# An antibody Fv against ComFB: side chains at the interface

A tryptophan, with its broad indole ring, stands out on the mostly helical site studied here. It belongs to the late competence development protein ComFB from Methylococcaceae, of which the sequence below may be one domain. All structures and binding changes described here came from a computational model assessing predicted interfaces, and none was measured.

Target: MSNINNYYERLVVDQLWSMAQKSKEPLPQDFIDDVACLALNRLPACYVRSMVDKSSYITDQAYQEMENAVAEAINQAIEQVRLNPRGQRD

Starting Fv: VH: QVQLQQPGAELVKPGASVKMSCKASGYTFTLALMTWVKQRPGQGLEWIGDILALLGSINYNEKFKSKATLTVDTSSSTAYMQLRSLTSEDSAVYYCARGGFYDGPFSRGMDYWGQGTSVTVSS VL: DIVLTQSPVSLAVSLGQRATISCRASESLYGRRKDYLYWYQQKPGQAPKLLIYRASNLESGIPARFSGSGSRTDFTLTIHPVEADDVATYYCQQDVILPVTFGGGTKLEIK

The two are predicted to dock like this:
């Protein structure tokens, strides 16, 4: 049967990729993992059976709203990581 | 500078298995698709499947689902493909390639390729 | 599965002339305002190299004499002017529907 996927997972990865490509220094993997986890926990569930079919049927406005929600979730996740960095817990 | 390093050749016996590697460098390994492609001598390209390490998501071409297993080791930025129950039909060059996100999260355009591993199944 | 049919299977073009390679899809490759079609160059003994993504976008580092056009089911790769370095096999690829599929290839030679 078809796998069920969360549409927001792929959007988060896409924006983290863009951030990593623009960064002057390589992003630590722990930072990426923490930001991804925190951002996904701030986003509503959006389960689909086909990632391409979902992208084909949503409106431009709905897609833009999803992208904006992901960007905000990532920004808040980054801020949370900065306030509680892993290195300070050691 | 993005690099995908593959071993050049594997000579294997029919019925055996082979596990080949693809060591990535120059980018954030877990955020891009790692794709495997088969090319038989003088023939076109066949997509085997891909894996996205951050999410642990794997997609297989149904034709290869009983033949290939894709895994990763994120600590070494290395992707692996194991081919099992080898026959002469499995003799081919196997490429790993990085998938890019061109204008969205669903792009499977392959912007960087390894040089390929030549698998020869000898009877 | 989406079948991609390339034509011609091979062609020979004089240096400085135009080469035109066709890729026809069994189903539309159009989704969310984009055509999910890619072009690759594979020189003998080498891995494929991405030339064009999303039908018409030139990949970074690829000379402007390569261009892509078309939409939905009919796509074209154009090489103008053709240079000796362009001797290769060219493949189209779609990713609109899994499994990812490739065209059968078009071999370009210099006559």
């Amino acid at each position: 049967m078809s796998n069920i996927n969360n549409y927001y997972e792929r959007l988060v990865v896409d924006q983290l990729w863009s951030m990593a490509q623009k960064s002057k220094e390589p992003l630590p993997q722990d930072f990426i993992d923490d930001v991804a986890c925190l951002a996904l926990n701030r986003l509503p569930a959006c389960y689909v059976r086909s990632m391409v079919d979902k992208s084909s049927y949503i409106t431009d406005q709905a897609y833009q709203e999803m992208e904006n929600a992901v960007a905000e979730a990532i920004n808040q996740a980054i801020e949370q990581v900065r306030l509680n960095p892993r290195g300070q817990r050691d | 500078q993005v690099q995908l390093q593959q071993p050049g050749a594997e000579l294997v016996k029919p019925g055996a298995s082979v596990k080949m590697s693809c060591k990535a460098s120059g980018y954030t390994f877990t955020l891009a698709l790692m794709t495997w492609v088969k090319q038989r001598p003088g023939q076109g390209l066949e997509w085997i499947g891909d894996i996205l390490a951050l999410l642990g998501s794997i997609n297989y071409n149904e034709k290869f689902k009983s033949k290939a297993t894709l895994t990763v080791d994120t600590s070494s930025s290395t992707a692996y493909m194991q081919l099992r129950s080898l026959t002469s039909e499995d003799s081919a060059v196997y490429y790993c390639a990085r998938g890019g996100f061109y204008d969205g999260p669903f792009s499977r355009g392959m912007d960087y390729w390894g040089q390929g591993t030549s698998v020869t199944v000898s009877s | 599965d989406i079948v991609l049919t390339q034509s011609p299977v091979s062609l020979a073009v004089s240096l400085g002339q135009r080469a035109t390679i066709s890729c026809r899809a069994s189903e539309s490759l159009y989704g969310r305002r984009k055509d999910y079609l890619y072009w690759y160059q594979q020189k003998p003994g080498q891995a494929p190299k991405l030339l064009i993504y999303r039908a018409s976008n030139l990949e970074s580092g690829i000379p402007a004499r390569f261009s892509g056009s078309g939409s939905r089911t009919d796509f074209t790769l154009t090489i103008h002017p053709v240079e000796a370095d362009d001797v290769a096999t060219y493949y189209c690829q779609q990713d609109v529907i899994l499994p990812v599929t490739f065209g059968g290839g078009t071999k370009l030679e210099i006559k």

Numbering is sequential along each chain, rather than following an antibody scheme. Binder residues carry the prefix VH or VL, and unprefixed residues belong to the target.

At the start, the tryptophan, Trp17, was surrounded by VH Tyr27, VH Leu31, VH Ala32 and VH Arg98. Nearby, Val13 met VH Leu31, VH Leu52, VH Leu55 and VH Phe101. The light chain touched Ser55 through VL Arg32 and formed a salt bridge to Asp60 through VL Arg33.

Each design was built on the best one so far, called the template, and compared with it. Changes came in pairs, so their individual effects could only be inferred.

## VH Thr28Ile and VH Phe106Leu

With VH Thr28Ile and VH Phe106Leu, predicted affinity was much lower. In CDR-H1, the threonine had only grazed Trp17, Ala20 and Ile32, whereas the isoleucine rested against Gln29. In CDR-H3, the phenylalanine had lain against Arg10, and the leucine met Met51 and Val52 instead. VH Thr30 also gained a hydrogen bond to Asp33. These contacts did not readily explain so large a drop. The starting Fv remained the template.

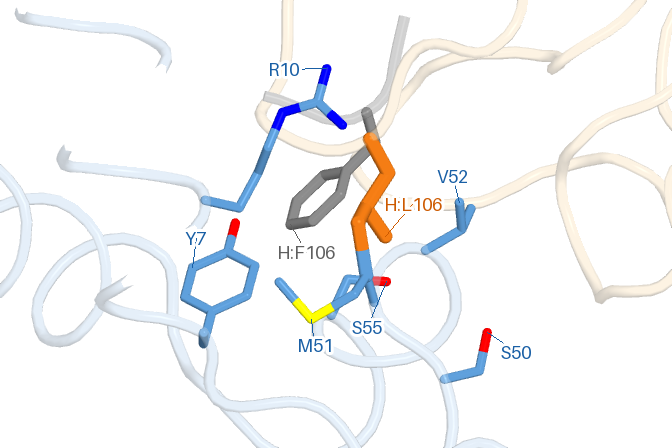
VH Phe106Leu near Arg10, Met51 and Val52, with the old side chain in gray, the new one in orange and target residues in blue. Only one of the repeated predictions is pictured each time, with dashes for its possible hydrogen bonds; the text follows the consensus of the predictions, so the two can differ.

## VH Leu31Val and VH Leu55Phe

The design carrying VH Leu31Val and VH Leu55Phe ranked lower. Valine, a carbon shorter than leucine, kept Trp17 and Ile32 but no longer reached Val13 or Leu16. In CDR-H2, the phenylalanine added Leu40 to the leucine's contacts with Glu9 and Val13. Elsewhere, VH Tyr27 left Trp17 and VH Phe106 left Arg10. Thinner packing around the tryptophan may have outweighed the gains, and the template stood.

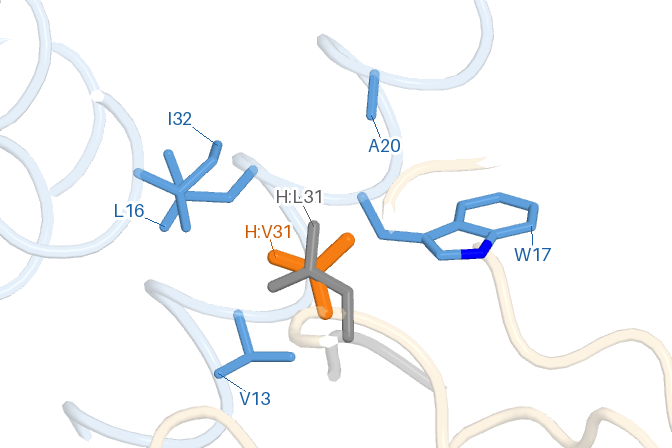
VH Leu31Val among Val13, Leu16, Trp17 and Ile32.

## VH Leu55Phe and VH Pro105Ile

Combining VH Leu55Phe with VH Pro105Ile raised predicted affinity. The aromatic ring kept Glu9 and Val13 and extended to Ala36 and Leu40, a largely nonpolar surface suited to a broad hydrophobic side chain. The CDR-H3 proline had touched Arg10, while the isoleucine found no lasting partner.

The Fv also shifted on the target. VH Leu54 met Ile32, VH Ser57 hydrogen-bonded to Glu9 and VH Asn59 reached Asn3, although VH Phe106 lost Arg10. Either the larger ring or a loop freed from proline's constraint could have helped. Both changes entered the template.

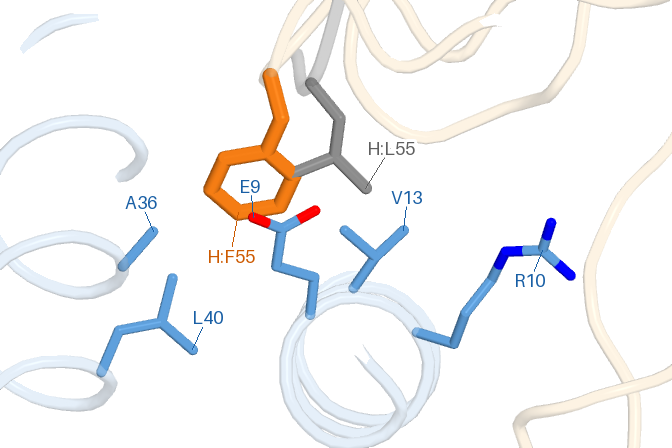
VH Leu55Phe beside Glu9, Val13, Ala36 and Leu40.

## VH Phe106Tyr and VL Arg32Val

VH Phe106Tyr with VL Arg32Val was less likely to bind, by the model. The tyrosine reached Arg10, where the phenylalanine now had no stable contact. In CDR-L1, the template's arginine formed a salt bridge with Asp60 and lay against Tyr63. Valine kept Tyr63 and touched Ser55, but had no charge to offer the aspartate, which plausibly accounted for the loss. Neither change was kept.

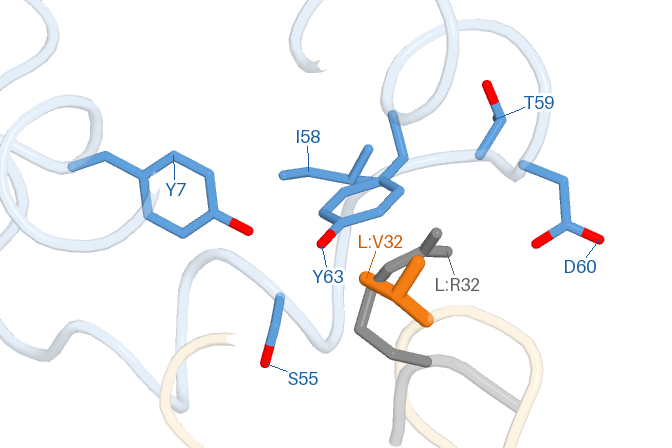
VL Arg32Val near Ser55, Asp60 and Tyr63.

## VH Phe106Leu and VL Val96Phe

The pairing of VH Phe106Leu and VL Val96Phe was predicted to be advantageous. Where the VH phenylalanine had lacked a regular partner, the leucine engaged Arg10 and Asp14 through backbone hydrogen bonding. In CDR-L3, the valine had merely brushed Val52. Its larger replacement lay against Ser56 and Tyr57, a natural partner for an aromatic ring, and made a backbone hydrogen bond with Ser56.

VL Arg32 additionally reached Ile58, and VL Leu98 reached Val52. VH Asn59 traded its hydrogen bond with Asn5 for one with Asn3, while VH Ser57 let go of Glu9. VH Phe106Leu had earlier appeared in a much lower-ranked design, so its value could not be judged apart from its context. This design became the template.

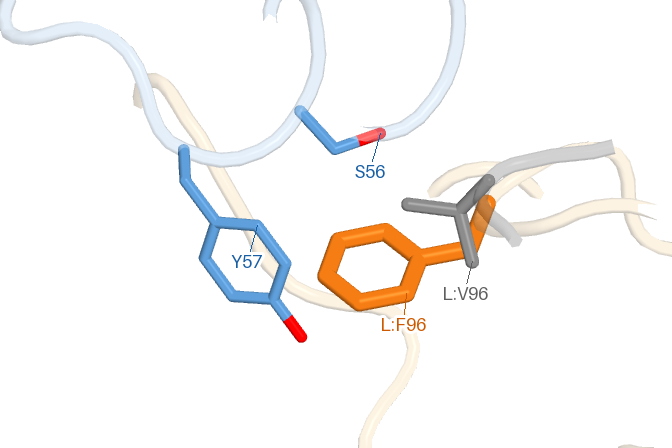
VL Val96Phe next to Ser56 and Tyr57.

## VL Arg32Leu and VL Ile97Gly

Predicted affinity fell with VL Arg32Leu and VL Ile97Gly. The leucine touched Ser55 and Tyr63 but gave up Ile58 and the Asp60 salt bridge. The isoleucine had only skimmed Val52 and Asp53, and the glycine held no persistent contact. Neighboring VL Phe96 lost Ser56, perhaps because glycine loosened the loop. The template was retained.

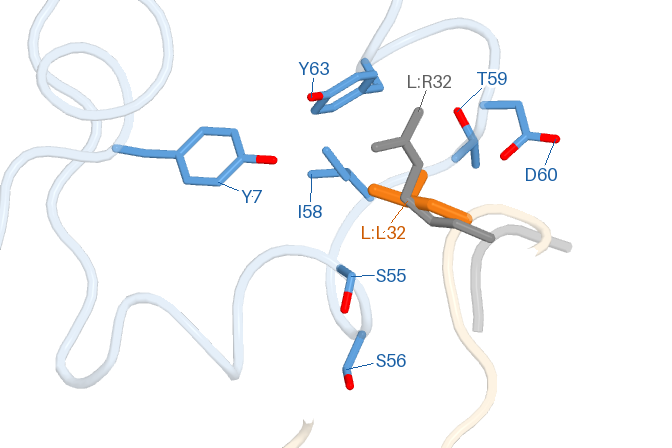
VL Arg32Leu near Ser55, Ile58, Asp60 and Tyr63.

## VH Leu31Lys and VH Phe101Pro

VH Leu31Lys together with VH Phe101Pro was predicted to be severely damaging. The model could not place this Fv reliably, so its new contacts were unknown. In the template, the leucine met Leu16, Trp17 and Ile32, and the CDR-H3 phenylalanine met Val13 and Trp17. Bringing a charge to that hydrophobic patch while removing an aromatic ring was probably costly. The design was discarded.

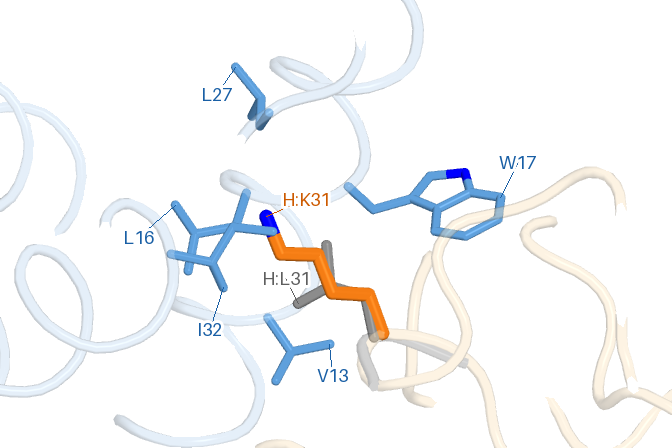
VH Leu31Lys, with the variant laid onto the template's pose, near Leu16, Trp17 and Ile32.

## VH Phe101Met and VL Phe96Tyr

Introducing VH Phe101Met and VL Phe96Tyr gave a design that ranked far lower. The flexible methionine kept Trp17 but exchanged Val13 for Asp14, a poorer match for a nonpolar side chain. The tyrosine, despite adding only a hydroxyl, left Ser56 and Tyr57 for Lys54. VL Arg32 also lost Ile58, and VL Leu98 lost Val52. Conservative changes had thus disturbed the contacts of both chains, and neither was adopted.

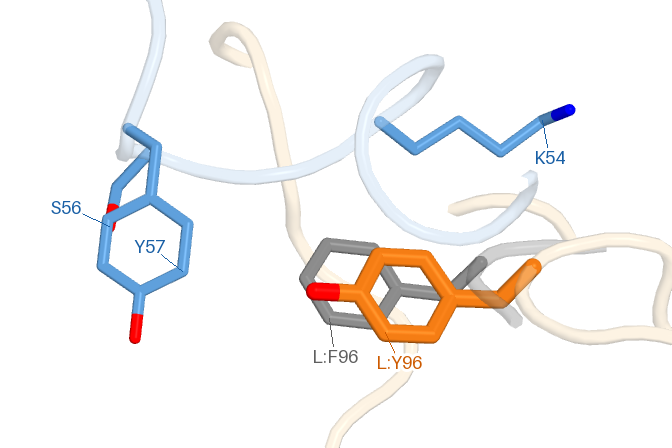
VL Phe96Tyr with Lys54, Ser56 and Tyr57.

## VH Ile105Asp and VL Ile97Arg

VH Ile105Asp and VL Ile97Arg were predicted to be tolerated, leaving the ranking about the same. The VH isoleucine had been marginally in touch with Arg10, Asp14 and Tyr63, and the aspartate made no lasting contact. The arginine, like the isoleucine before it, only brushed Val52 and Asp53, now along with Tyr57. VH Tyr102 gained Val52, and VH Asp103 gained Tyr63. These positions seemed peripheral enough to accept charges, but the template did not change.

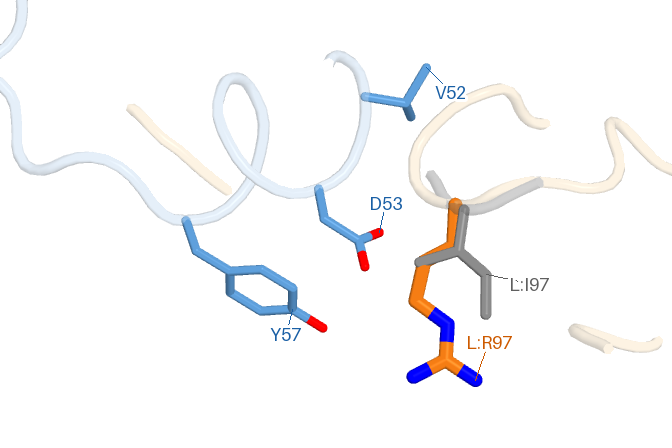
VL Ile97Arg near Val52, Asp53 and Tyr57.

## VH Leu106Asp and VL Leu98Met

By the model, VH Leu106Asp with VL Leu98Met made binding less likely. The aspartate lost the backbone hydrogen bonding with Arg10 and Asp14, possibly because the latter repelled it. The methionine met Asn3 and Ser50 in place of Val52. VL Asp95 gained a salt bridge to Lys54, but VL Phe96 lost Ser56 and VL Arg32 lost Ile58. The new ion pair apparently did not compensate, and the template stayed.

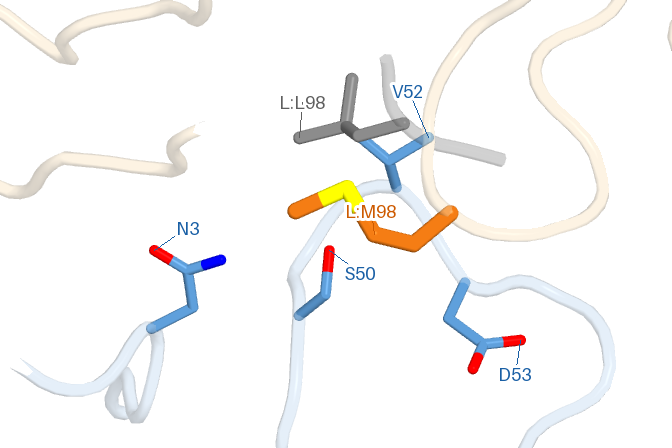
VL Leu98Met among Asn3, Ser50 and Val52.

## VH Thr28Ser and VH Leu52Phe

Predicted affinity dropped sharply with VH Thr28Ser and VH Leu52Phe, and no dependable complex emerged. The threonine had lightly touched Trp17, Ala20, Gln29 and Ile32, while the CDR-H2 leucine had just reached Val13. Such faint contacts did not explain the result, though the larger ring may have lacked room. Both changes were dropped.

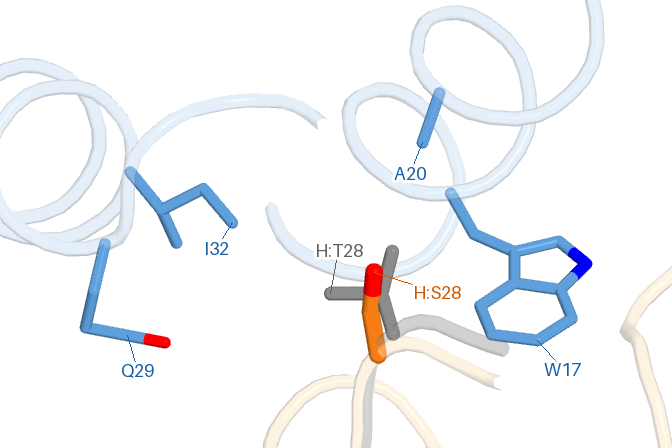
VH Thr28Ser near Trp17, Ala20, Gln29 and Ile32.

## VH Phe55Glu and VL Leu98Trp

The design with VH Phe55Glu and VL Leu98Trp ranked far below the template, and its position on the target was uncertain. Glutamate would have put a negative charge beside Glu9 and removed the ring covering Val13 and Leu40. Tryptophan may also have been too bulky where the leucine met Val52. The template was kept.

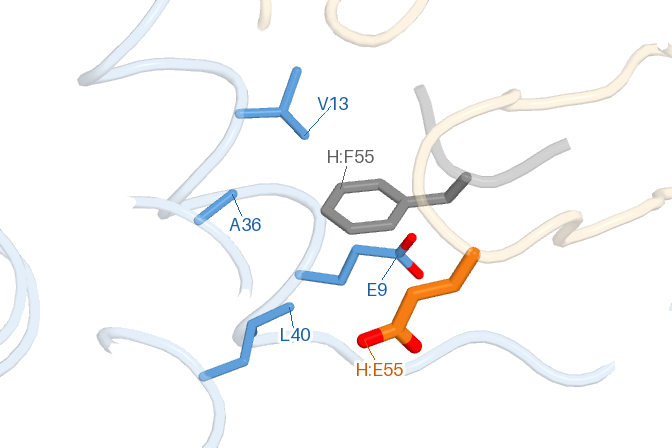
VH Phe55Glu near Glu9, Val13 and Leu40.

## VH Leu54Ile and VH Phe55Gly

The adjacent changes VH Leu54Ile and VH Phe55Gly were predicted to be strongly damaging. The isoleucine met Val13 and Ala36 instead of Ile32. Glycine, having no side chain, lost Val13 and Leu40 and scarcely reached Glu9. The Fv shifted, separating VH Thr30 from Gln29 and VH Asn59 from Asn3. This suggested that hydrophobic bulk in CDR-H2 helped seat the antibody. Neither change went forward.

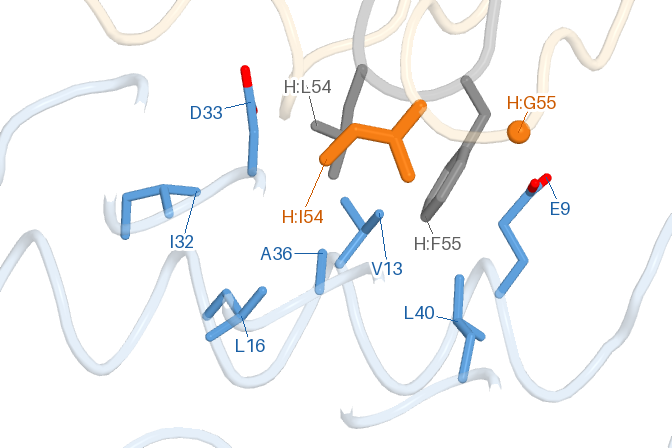
VH Leu54Ile and VH Phe55Gly facing Glu9, Val13, Ile32, Ala36 and Leu40.

## VH Leu31Phe and VH Phe55Leu

With VH Leu31Phe and VH Phe55Leu, the Fv was much less likely to bind, by the model, which found no trustworthy arrangement. Leucine at VH position 55 had been compatible with the starting complex, although it did not reach Leu40 there. Suspicion therefore fell more on the new ring, which may have crowded Leu16, Trp17 and Ile32. The template held.

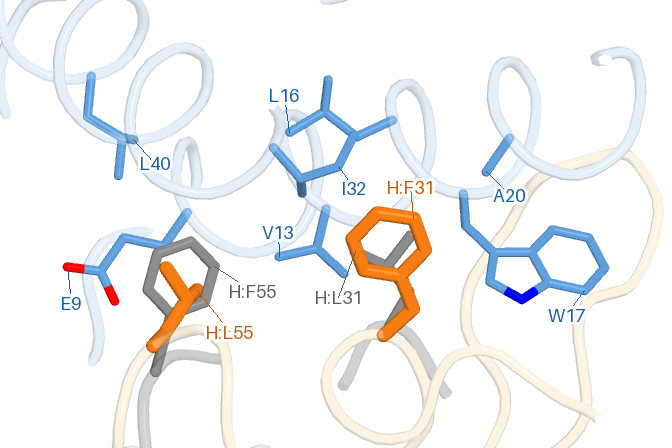
VH Leu31Phe and VH Phe55Leu with Val13, Leu16, Trp17, Ile32 and Leu40.

## VH Leu54Trp and VH Leu106Trp

VH Leu54Trp and VH Leu106Trp lowered predicted affinity greatly and left the binding geometry unresolved. The former leucine had rested on Ile32, and the latter had engaged Arg10 and Asp14 through backbone hydrogen bonding. An indole at either place may have been too large to fit against the helices. The design was set aside.

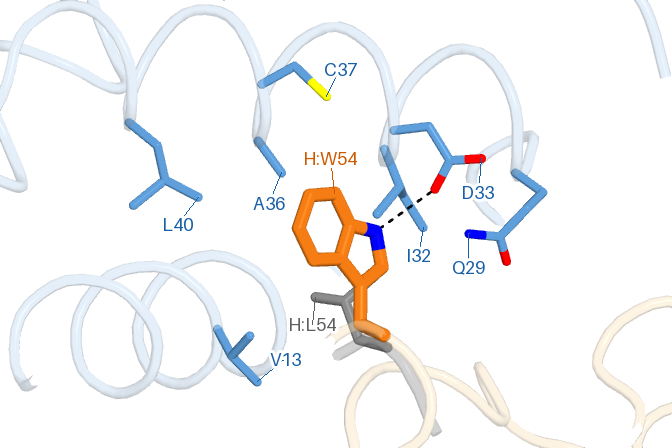
VH Leu54Trp near Ile32, Asp33 and Ala36.

## VH Tyr27Phe and VL Arg32Asn

The combination of VH Tyr27Phe and VL Arg32Asn ranked lower. The phenylalanine did not maintain the tyrosine's contact with Trp17, and the short, neutral asparagine lost Ile58, Asp60 and Tyr63. The Fv moved, gaining CDR-H2 contacts with Glu9, Val13 and Ala36 but losing hydrogen bonds to Gln29, Asn3 and Ser56. Either change could have prompted the movement, and neither was retained.

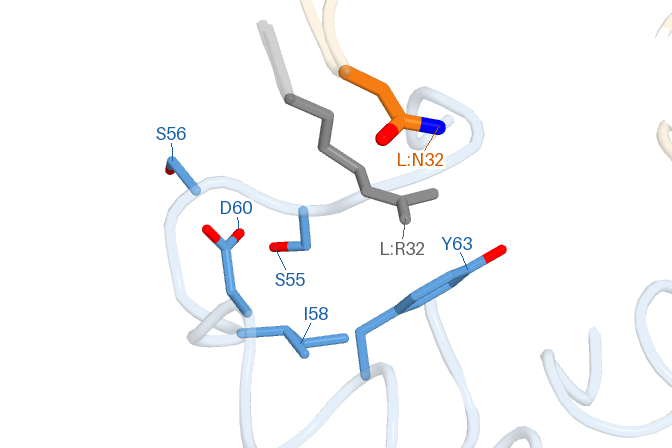
VL Arg32Asn near Ile58, Asp60 and Tyr63.

## VH Ile105Glu and VL Arg32Lys

VH Ile105Glu with VL Arg32Lys was predicted to be damaging. The glutamate, replacing a loosely engaged isoleucine, found no steady partner. Lysine preserved the positive charge and the contact with Tyr63, yet lost Ile58 and the Asp60 salt bridge. VL Phe96 also came away from Ser56 and Tyr57. Since an aspartate at VH position 105 had appeared in a tolerated pair, the loss of arginine's reach and flat guanidinium group was the likelier cause. The template was unchanged.

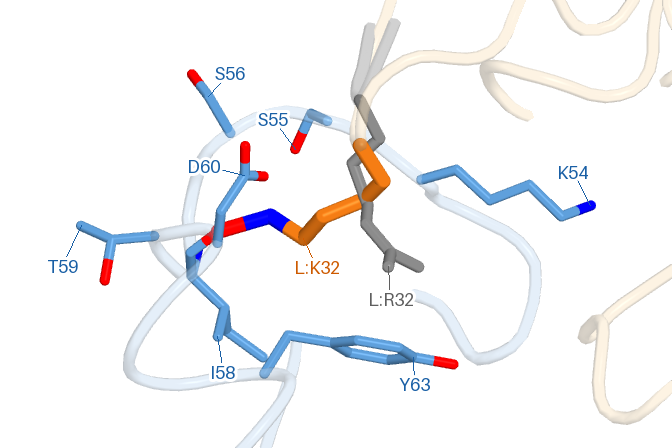
VL Arg32Lys beside Ile58, Asp60 and Tyr63.

## The final design and what the target favored

The best design carried VH Leu55Phe, VH Pro105Ile, VH Phe106Leu and VL Val96Phe. It ranked higher than the starting Fv, and its interface was predicted with confidence.

Final Fv: VH: QVQLQQPGAELVKPGASVKMSCKASGYTFTLALMTWVKQRPGQGLEWIGDILALFGSINYNEKFKSKATLTVDTSSSTAYMQLRSLTSEDSAVYYCARGGFYDGILSRGMDYWGQGTSVTVSS VL: DIVLTQSPVSLAVSLGQRATISCRASESLYGRRKDYLYWYQQKPGQAPKLLIYRASNLESGIPARFSGSGSRTDFTLTIHPVEADDVATYYCQQDFILPVTFGGGTKLEIK

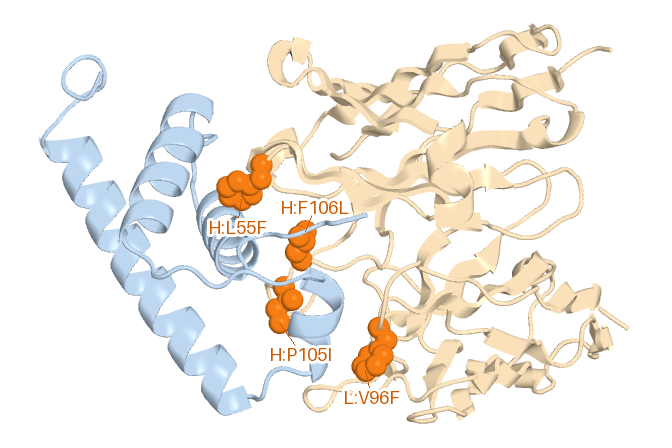
The whole final complex, with the target in pale blue, the binder in pale orange and side chains that differ from the start as orange spheres.

The predictions favored closely fitted hydrophobic side chains on the helical patch around Trp17. VH Leu31 met Leu16, Trp17 and Ile32, with VH Tyr27, VH Arg98 and VH Phe101 also against the tryptophan. VH Leu54 covered Ile32, and the ring of VH Phe55 spanned Val13 and Leu40. At the edges, VH Thr30 and VH Asn59 hydrogen-bonded to Gln29 and Asn3, while VH Leu106 engaged Arg10 and Asp14 through backbone hydrogen bonding.

On the light chain, the model preferred phenylalanine at VL position 96 against Ser56 and Tyr57, leucine at VL position 98 against Val52, and arginine at VL position 32, which joined VL Arg33 in pairing with Asp60. Every design that replaced VL Arg32 lost its salt bridge and ranked lower, even with lysine.

Allowing for the paired changes, the predictions argued against putting charge on the hydrophobic patch, shrinking VH Leu31 or VH Phe55, and enlarging the leucines at the interface into aromatic rings. The lightly engaged VH position 105 and VL position 97 appeared to offer the most freedom.